A binder to the small ribosomal subunit protein uS19c faces a mixed chemical problem: the site combines exposed hydrophobic side chains, charged groups and loop backbone. Covering it means shielding the greasy parts from water without leaving the polar groups unpaired.

Target sequence: MPRSIWKGPFIDKCLISKLINYSNEELKKNPIKTWSRRSFIIPEFCGLNFEIHNGKTFYPLTITESMVGHKLGEFSSTRKLCVYTKTKKKKKS

The starting design, an 81-residue minibinder with three helices: GISPREIVRMILKLVGKHKDERARVRTLRRHIRMLRRRARRKLRRGSEEDIEDYYMLMYIVRQYRRALRIAKRRLRRQENQ

All structures and effects on binding described here were computed, not measured. Each candidate made one change to the binder's template, meaning the best design up to that point.

## Candidate 1: T27V

T27, in the binder's second helix, had no lasting contact with the target. With valine there, the modelled interaction got stronger, and this candidate became the template. Valine made no lasting contact either, but binder M34 reached target C46 and binder R37 formed a salt bridge with target E65, while binder R38 lost a hydrogen bond. The benefit was probably indirect.

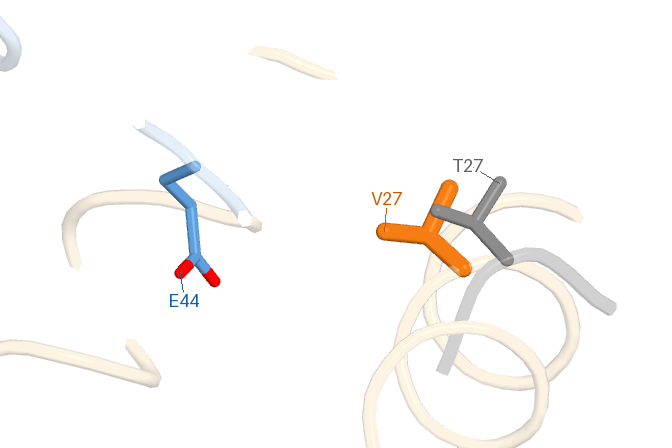
T27V near target E44, with the old side chain gray, the new one orange and the target blue. Here and below, any dashes link polar atoms that lie close in one sampled model; the text counts only contacts that most of the models share.

## Candidate 2: D53N

Asparagine replaced D53, a third-helix residue without a steady partner on the target. Predicted binding stayed level despite a new hydrogen bond to the backbone of target G69, and the template was retained.

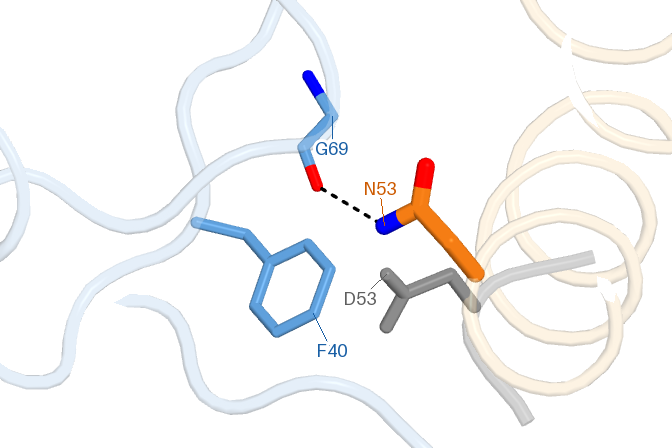
D53N with target F40 and G69.

## Candidate 3: M34N

M34, in the second helix, lay against target P43, C46, E65 and V68. Changing it to asparagine gave a far poorer predicted binder, which was discarded. The new residue only grazed E65, suggesting that a short polar amide could not cover this largely hydrophobic patch.

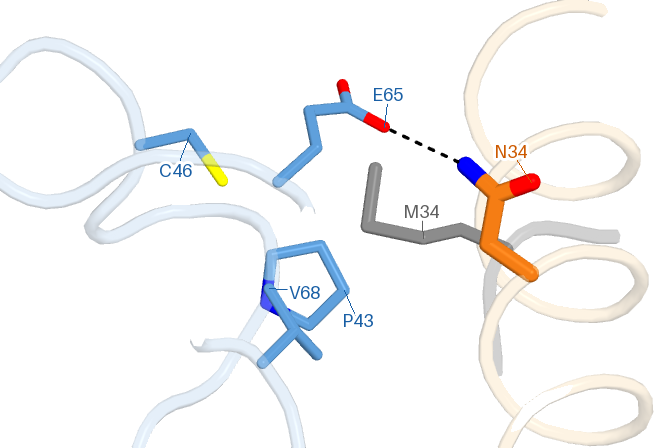
M34N among target P43, C46, E65 and V68.

## Candidate 4: Y59W

Y59, in the third helix, rested on target G8 and P9. Tryptophan was expected to enhance affinity and was carried forward. It kept those contacts and added target K7, so its broader ring plausibly covered more of the loop, where glycine leaves the backbone accessible.

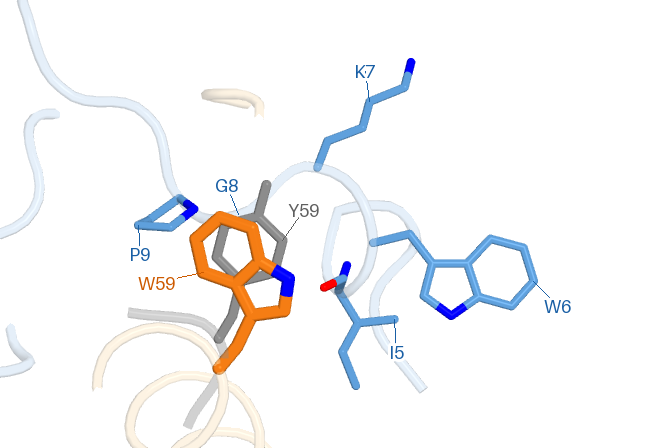
Y59W beside target residues I5 to P9.

## Candidate 5: G1E

The binder's first residue, G1, which brushed the target loop from K7 to F10, became glutamate. The modelled interaction weakened, so glycine stayed. Glutamate did contact target F10, but placing a charge beside that nonpolar ring may have cost more than it returned.

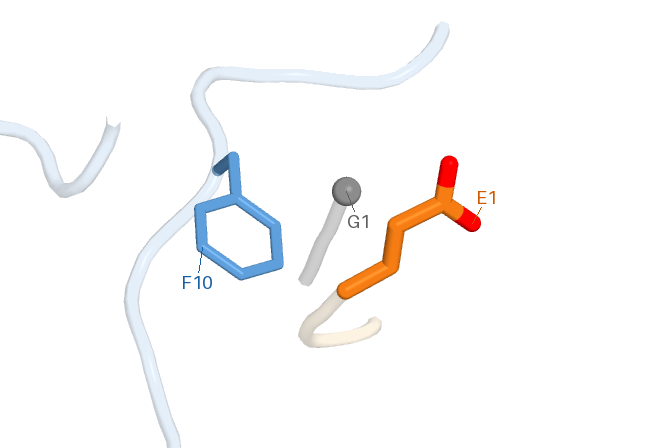
G1E near target F10, with the old binder laid onto the new pose.

## Candidate 6: W59A

Alanine removed the ring with which W59 covered target K7, G8 and P9. This change was predicted to impair binding and was dropped. Alanine had no steady hold on the loop, and binder M56 also lost target G8, consistent with a need for a large side chain here.

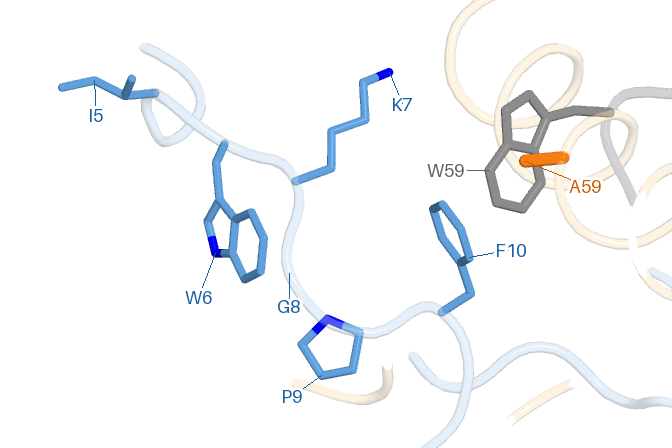
W59A alongside target residues I5 to F10.

## Candidate 7: G1W

Tryptophan took the place of G1, in light contact with target K7 to F10. The result was a much poorer predicted binder and was set aside, although the ring settled against target P9 and F10. Since glutamate also did harm, the terminus may depend on glycine's small size or flexibility.

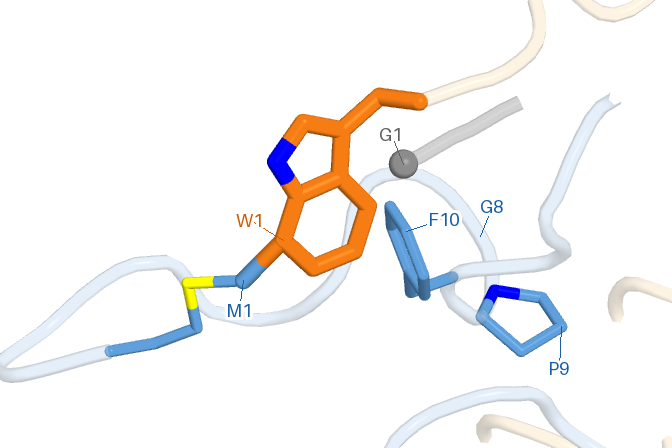
G1W with target M1, G8, P9 and F10, the old binder superimposed on the new pose.

## Candidate 8: H31R

H31, in the second helix, touched target P43 and E44 and hydrogen-bonded to the latter. Arginine was expected to reduce affinity sharply, and histidine was kept. Arginine still met P43 and even formed a salt bridge with E44, so its own contacts did not explain the loss. Its length may have disturbed the fit, as binder K17 lost a hydrogen bond to target N24.

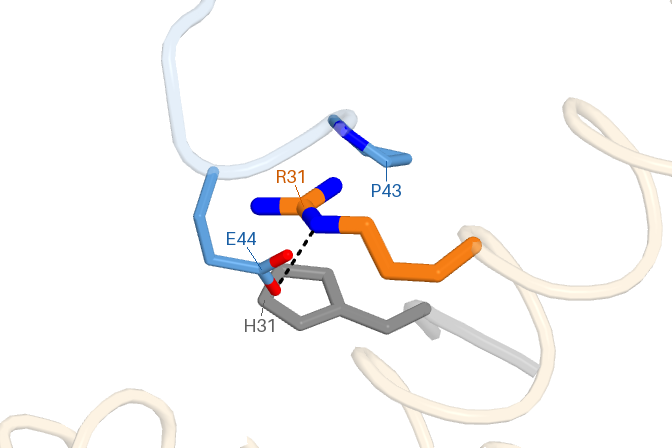
H31R facing target P43 and E44.

## Candidate 9: I2T

I2, in the binder's opening loop, made backbone-to-backbone hydrogen bonds with target K7 and P9. Threonine left expected affinity about the same and was not adopted. Its backbone paired with target G8 and P9, and its side chain bonded to the backbone of target P9 and I11. Those extra bonds may merely have replaced bonds to water.

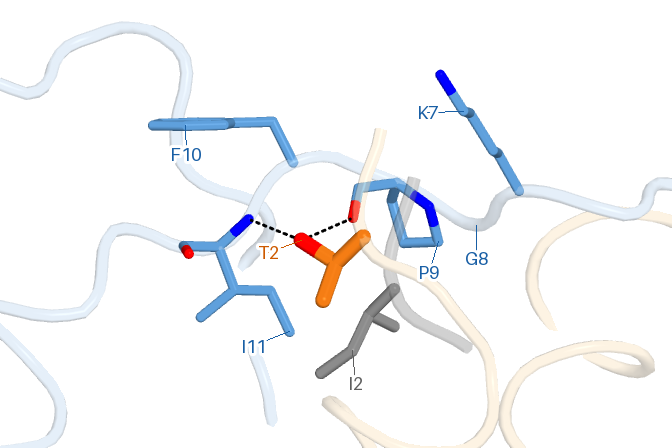
I2T along target residues K7 to I11.

## Candidate 10: I7A

I7, in the first helix, only skimmed target I11. Trimming it to alanine was predicted to improve binding, and the change joined T27V and Y59W in the template. Alanine had no steady contact; elsewhere, binder L57 gained target G69 and binder Y64 lost target P43. Alanine's preference for helices, or a subtle repacking, could have helped, but the contacts gave no clear answer.

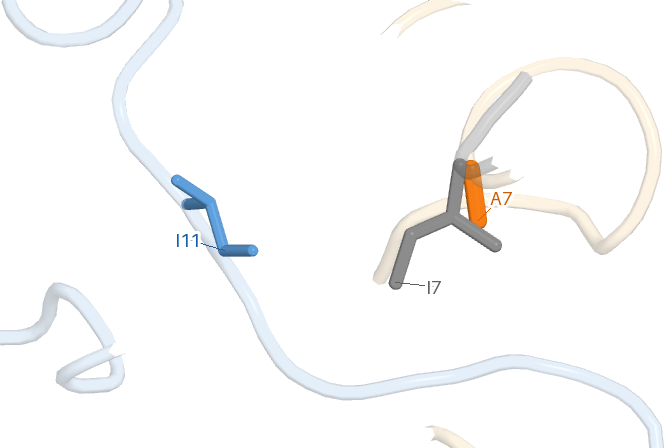
I7A next to target I11.

## Candidate 11: L14N

L14, also in the first helix, nestled among target I16, L19, I20 and E44. With asparagine, the modelled interaction became far weaker, so leucine remained. Only the E44 contact survived at this position, and binder K17 lost its bond to the backbone of target L19. Uncovering the hydrophobic face of the target helix was the likely cost.

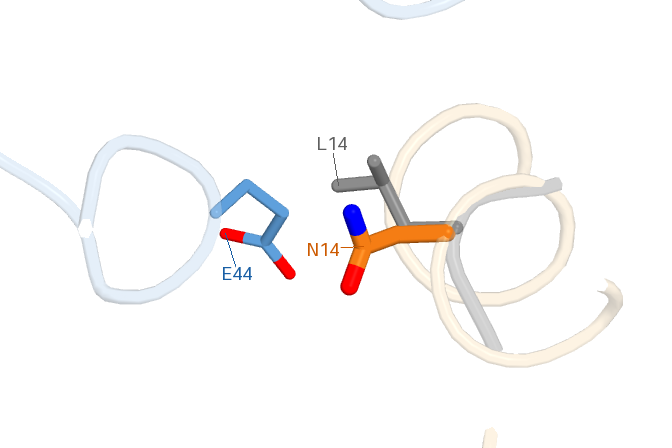
L14N and target E44, with the old binder overlaid on the new pose.

## Candidate 12: R41E

Glutamate reversed the charge of R41, a second-helix residue with no regular target contact. Predicted binding hardly moved, and the template stood. Glutamate found no partner either, suggesting that charge mattered little here.

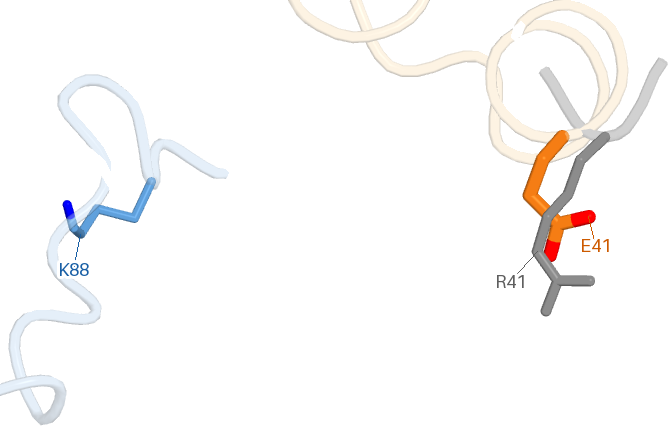
R41E with target K88.

## Candidate 13: R45S

R45, a turn further along and likewise unengaged, was shortened to serine. The candidate was a comparable predicted binder and was not taken forward. Serine stayed off the interface, and a new bond from binder R38 to the backbone of target S66 brought no evident benefit.

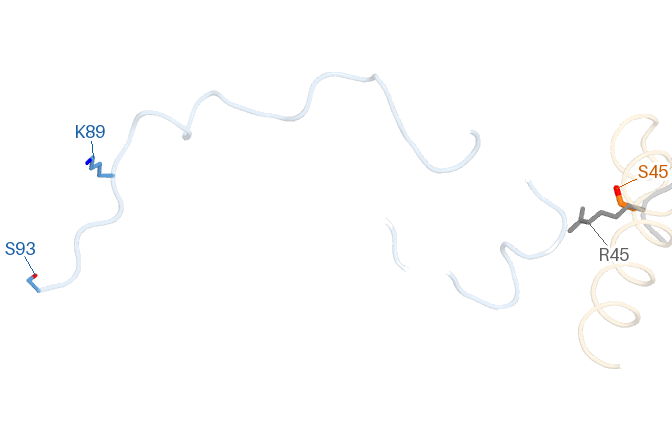
R45S with target K89 and S93.

## Candidate 14: M34I

Isoleucine replaced M34 on the patch formed by target P43, C46, E65 and V68. The modelled interaction held steady, leaving methionine in the template. Isoleucine retained all those partners except C46. Set beside the asparagine result, this suggested that hydrophobic bulk mattered more than exact shape.

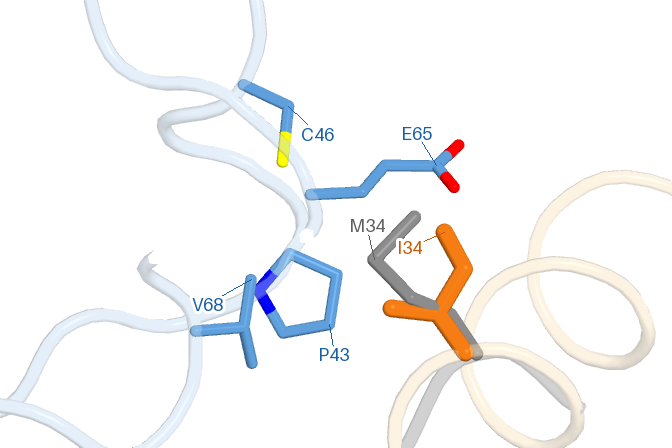
M34I among target P43, C46, E65 and V68.

## Candidate 15: D53N

D53, still without a steady contact, was again changed to asparagine, now alongside W59 and A7. Expected affinity was essentially unchanged, and aspartate stayed. The bond to the backbone of target G69 reappeared, apparently worth little in either background.

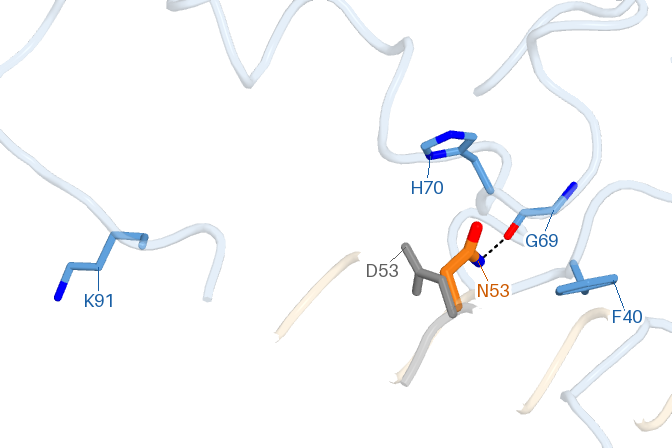
D53N with target F40, G69, H70 and K91.

## Candidate 16: W59Y

W59, which covered target K7 to P9 and hydrogen-bonded to the backbone of target I5, was returned to tyrosine. Predicted binding was similar, and the template kept tryptophan. Tyrosine lost the bond but spanned target W6 to P9, more than it had originally. That wider coverage may explain why tryptophan's earlier advantage did not recur.

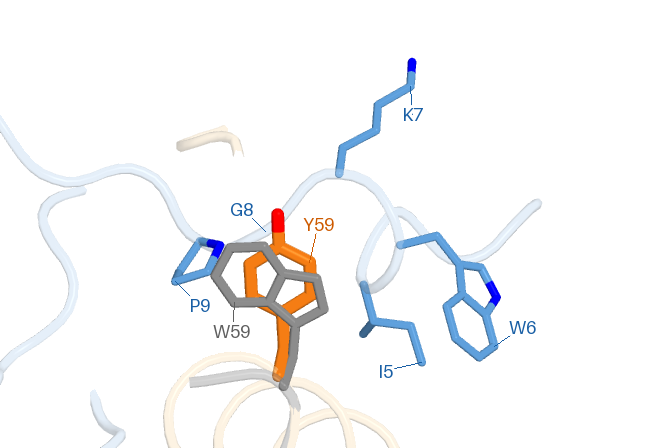
W59Y beside target residues I5 to P9.

## Candidate 17: K13T

Binder K13, in the first helix, leaned on target I20. Threonine made little difference to the modelled interaction and was not retained. It still touched I20, so lysine's length and charge seemed dispensable, even though binder L14 lost that same partner and binder H31 lost its hydrogen bond to target E44.

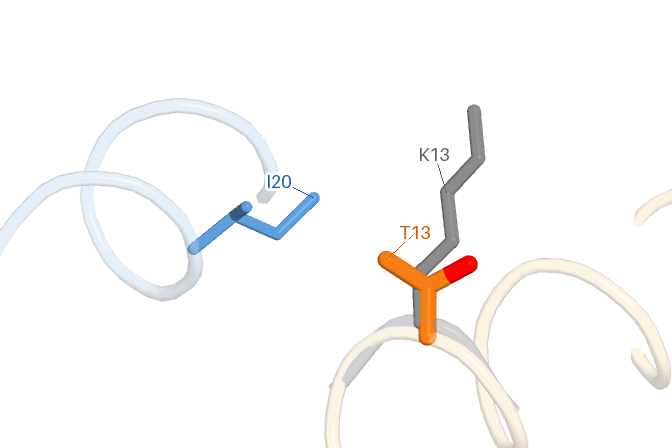
K13T next to target I20.

## Candidate 18: K42L

K42, in the second helix, made only glancing contact with target H70. Leucine was predicted to impair binding and was left out. It had no steady partner, while binder R38 shifted from target S66 toward G69 and H70. Binder M34 and L57 lost target V68 and G69, respectively, so the penalty may have come from rearranging the neighbors.

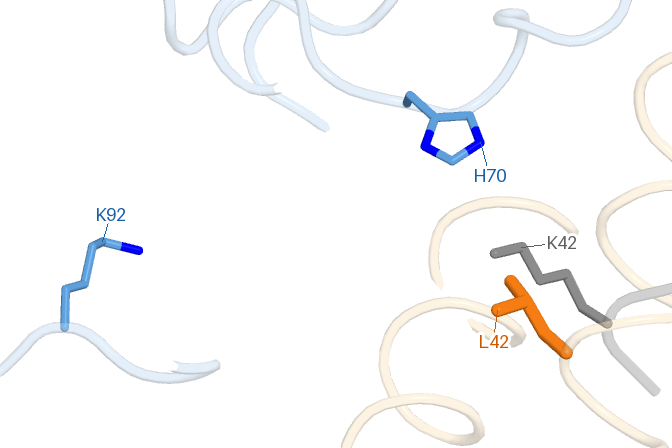
K42L with target H70 and K92.

## Candidate 19: D50L

D50, a third-helix residue lacking any persistent target contact, became leucine. This was expected neither to enhance nor to reduce affinity, and the template was unchanged. Leucine also stayed unengaged, presumably having no target surface to bury itself against.

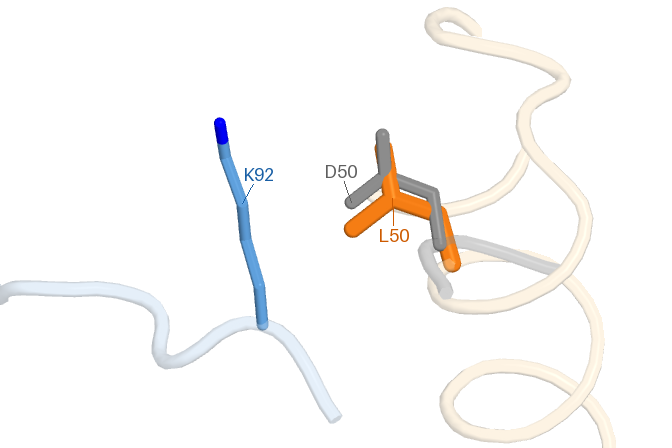
D50L with target K92.

## The resulting design

The best design overall was candidate 10, carrying I7A, T27V and Y59W. It was a far better predicted binder than the starting design, and its interface was modelled with confidence.

Final sequence: GISPREAVRMILKLVGKHKDERARVRVLRRHIRMLRRRARRKLRRGSEEDIEDYYMLMWIVRQYRRALRIAKRRLRRQENQ

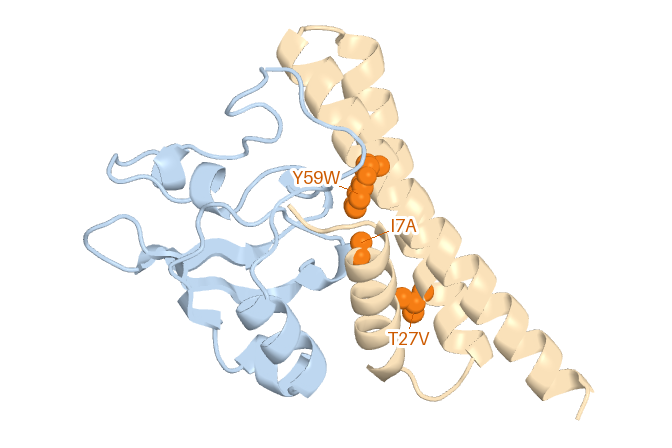
The final complex, with the target pale blue, the binder pale orange and the side chains that differ from the start as orange spheres.

## What this target wants

The predictions favored hydrophobic coverage in three places. Leucine at binder position 14 suited target I16, L19 and I20; methionine or isoleucine at 34 suited the patch around target P43 and V68; and tryptophan or tyrosine at 59 suited the target's K7 to P9 loop. Among the polar contacts, histidine at binder position 31 was preferred to arginine opposite target E44. Binder K17 and R37 supplied hydrogen bonds and a salt bridge, though neither was varied.

Around this core, the predictions favored glycine at binder position 1, alanine at 7, valine at 27 and lysine at 42, probably for indirect reasons. They argued against short polar residues at 14 and 34, removing the ring at 59, and adding bulk or negative charge at 1. An extra hydrogen bond or salt bridge was not, on its own, a sign of stronger predicted binding.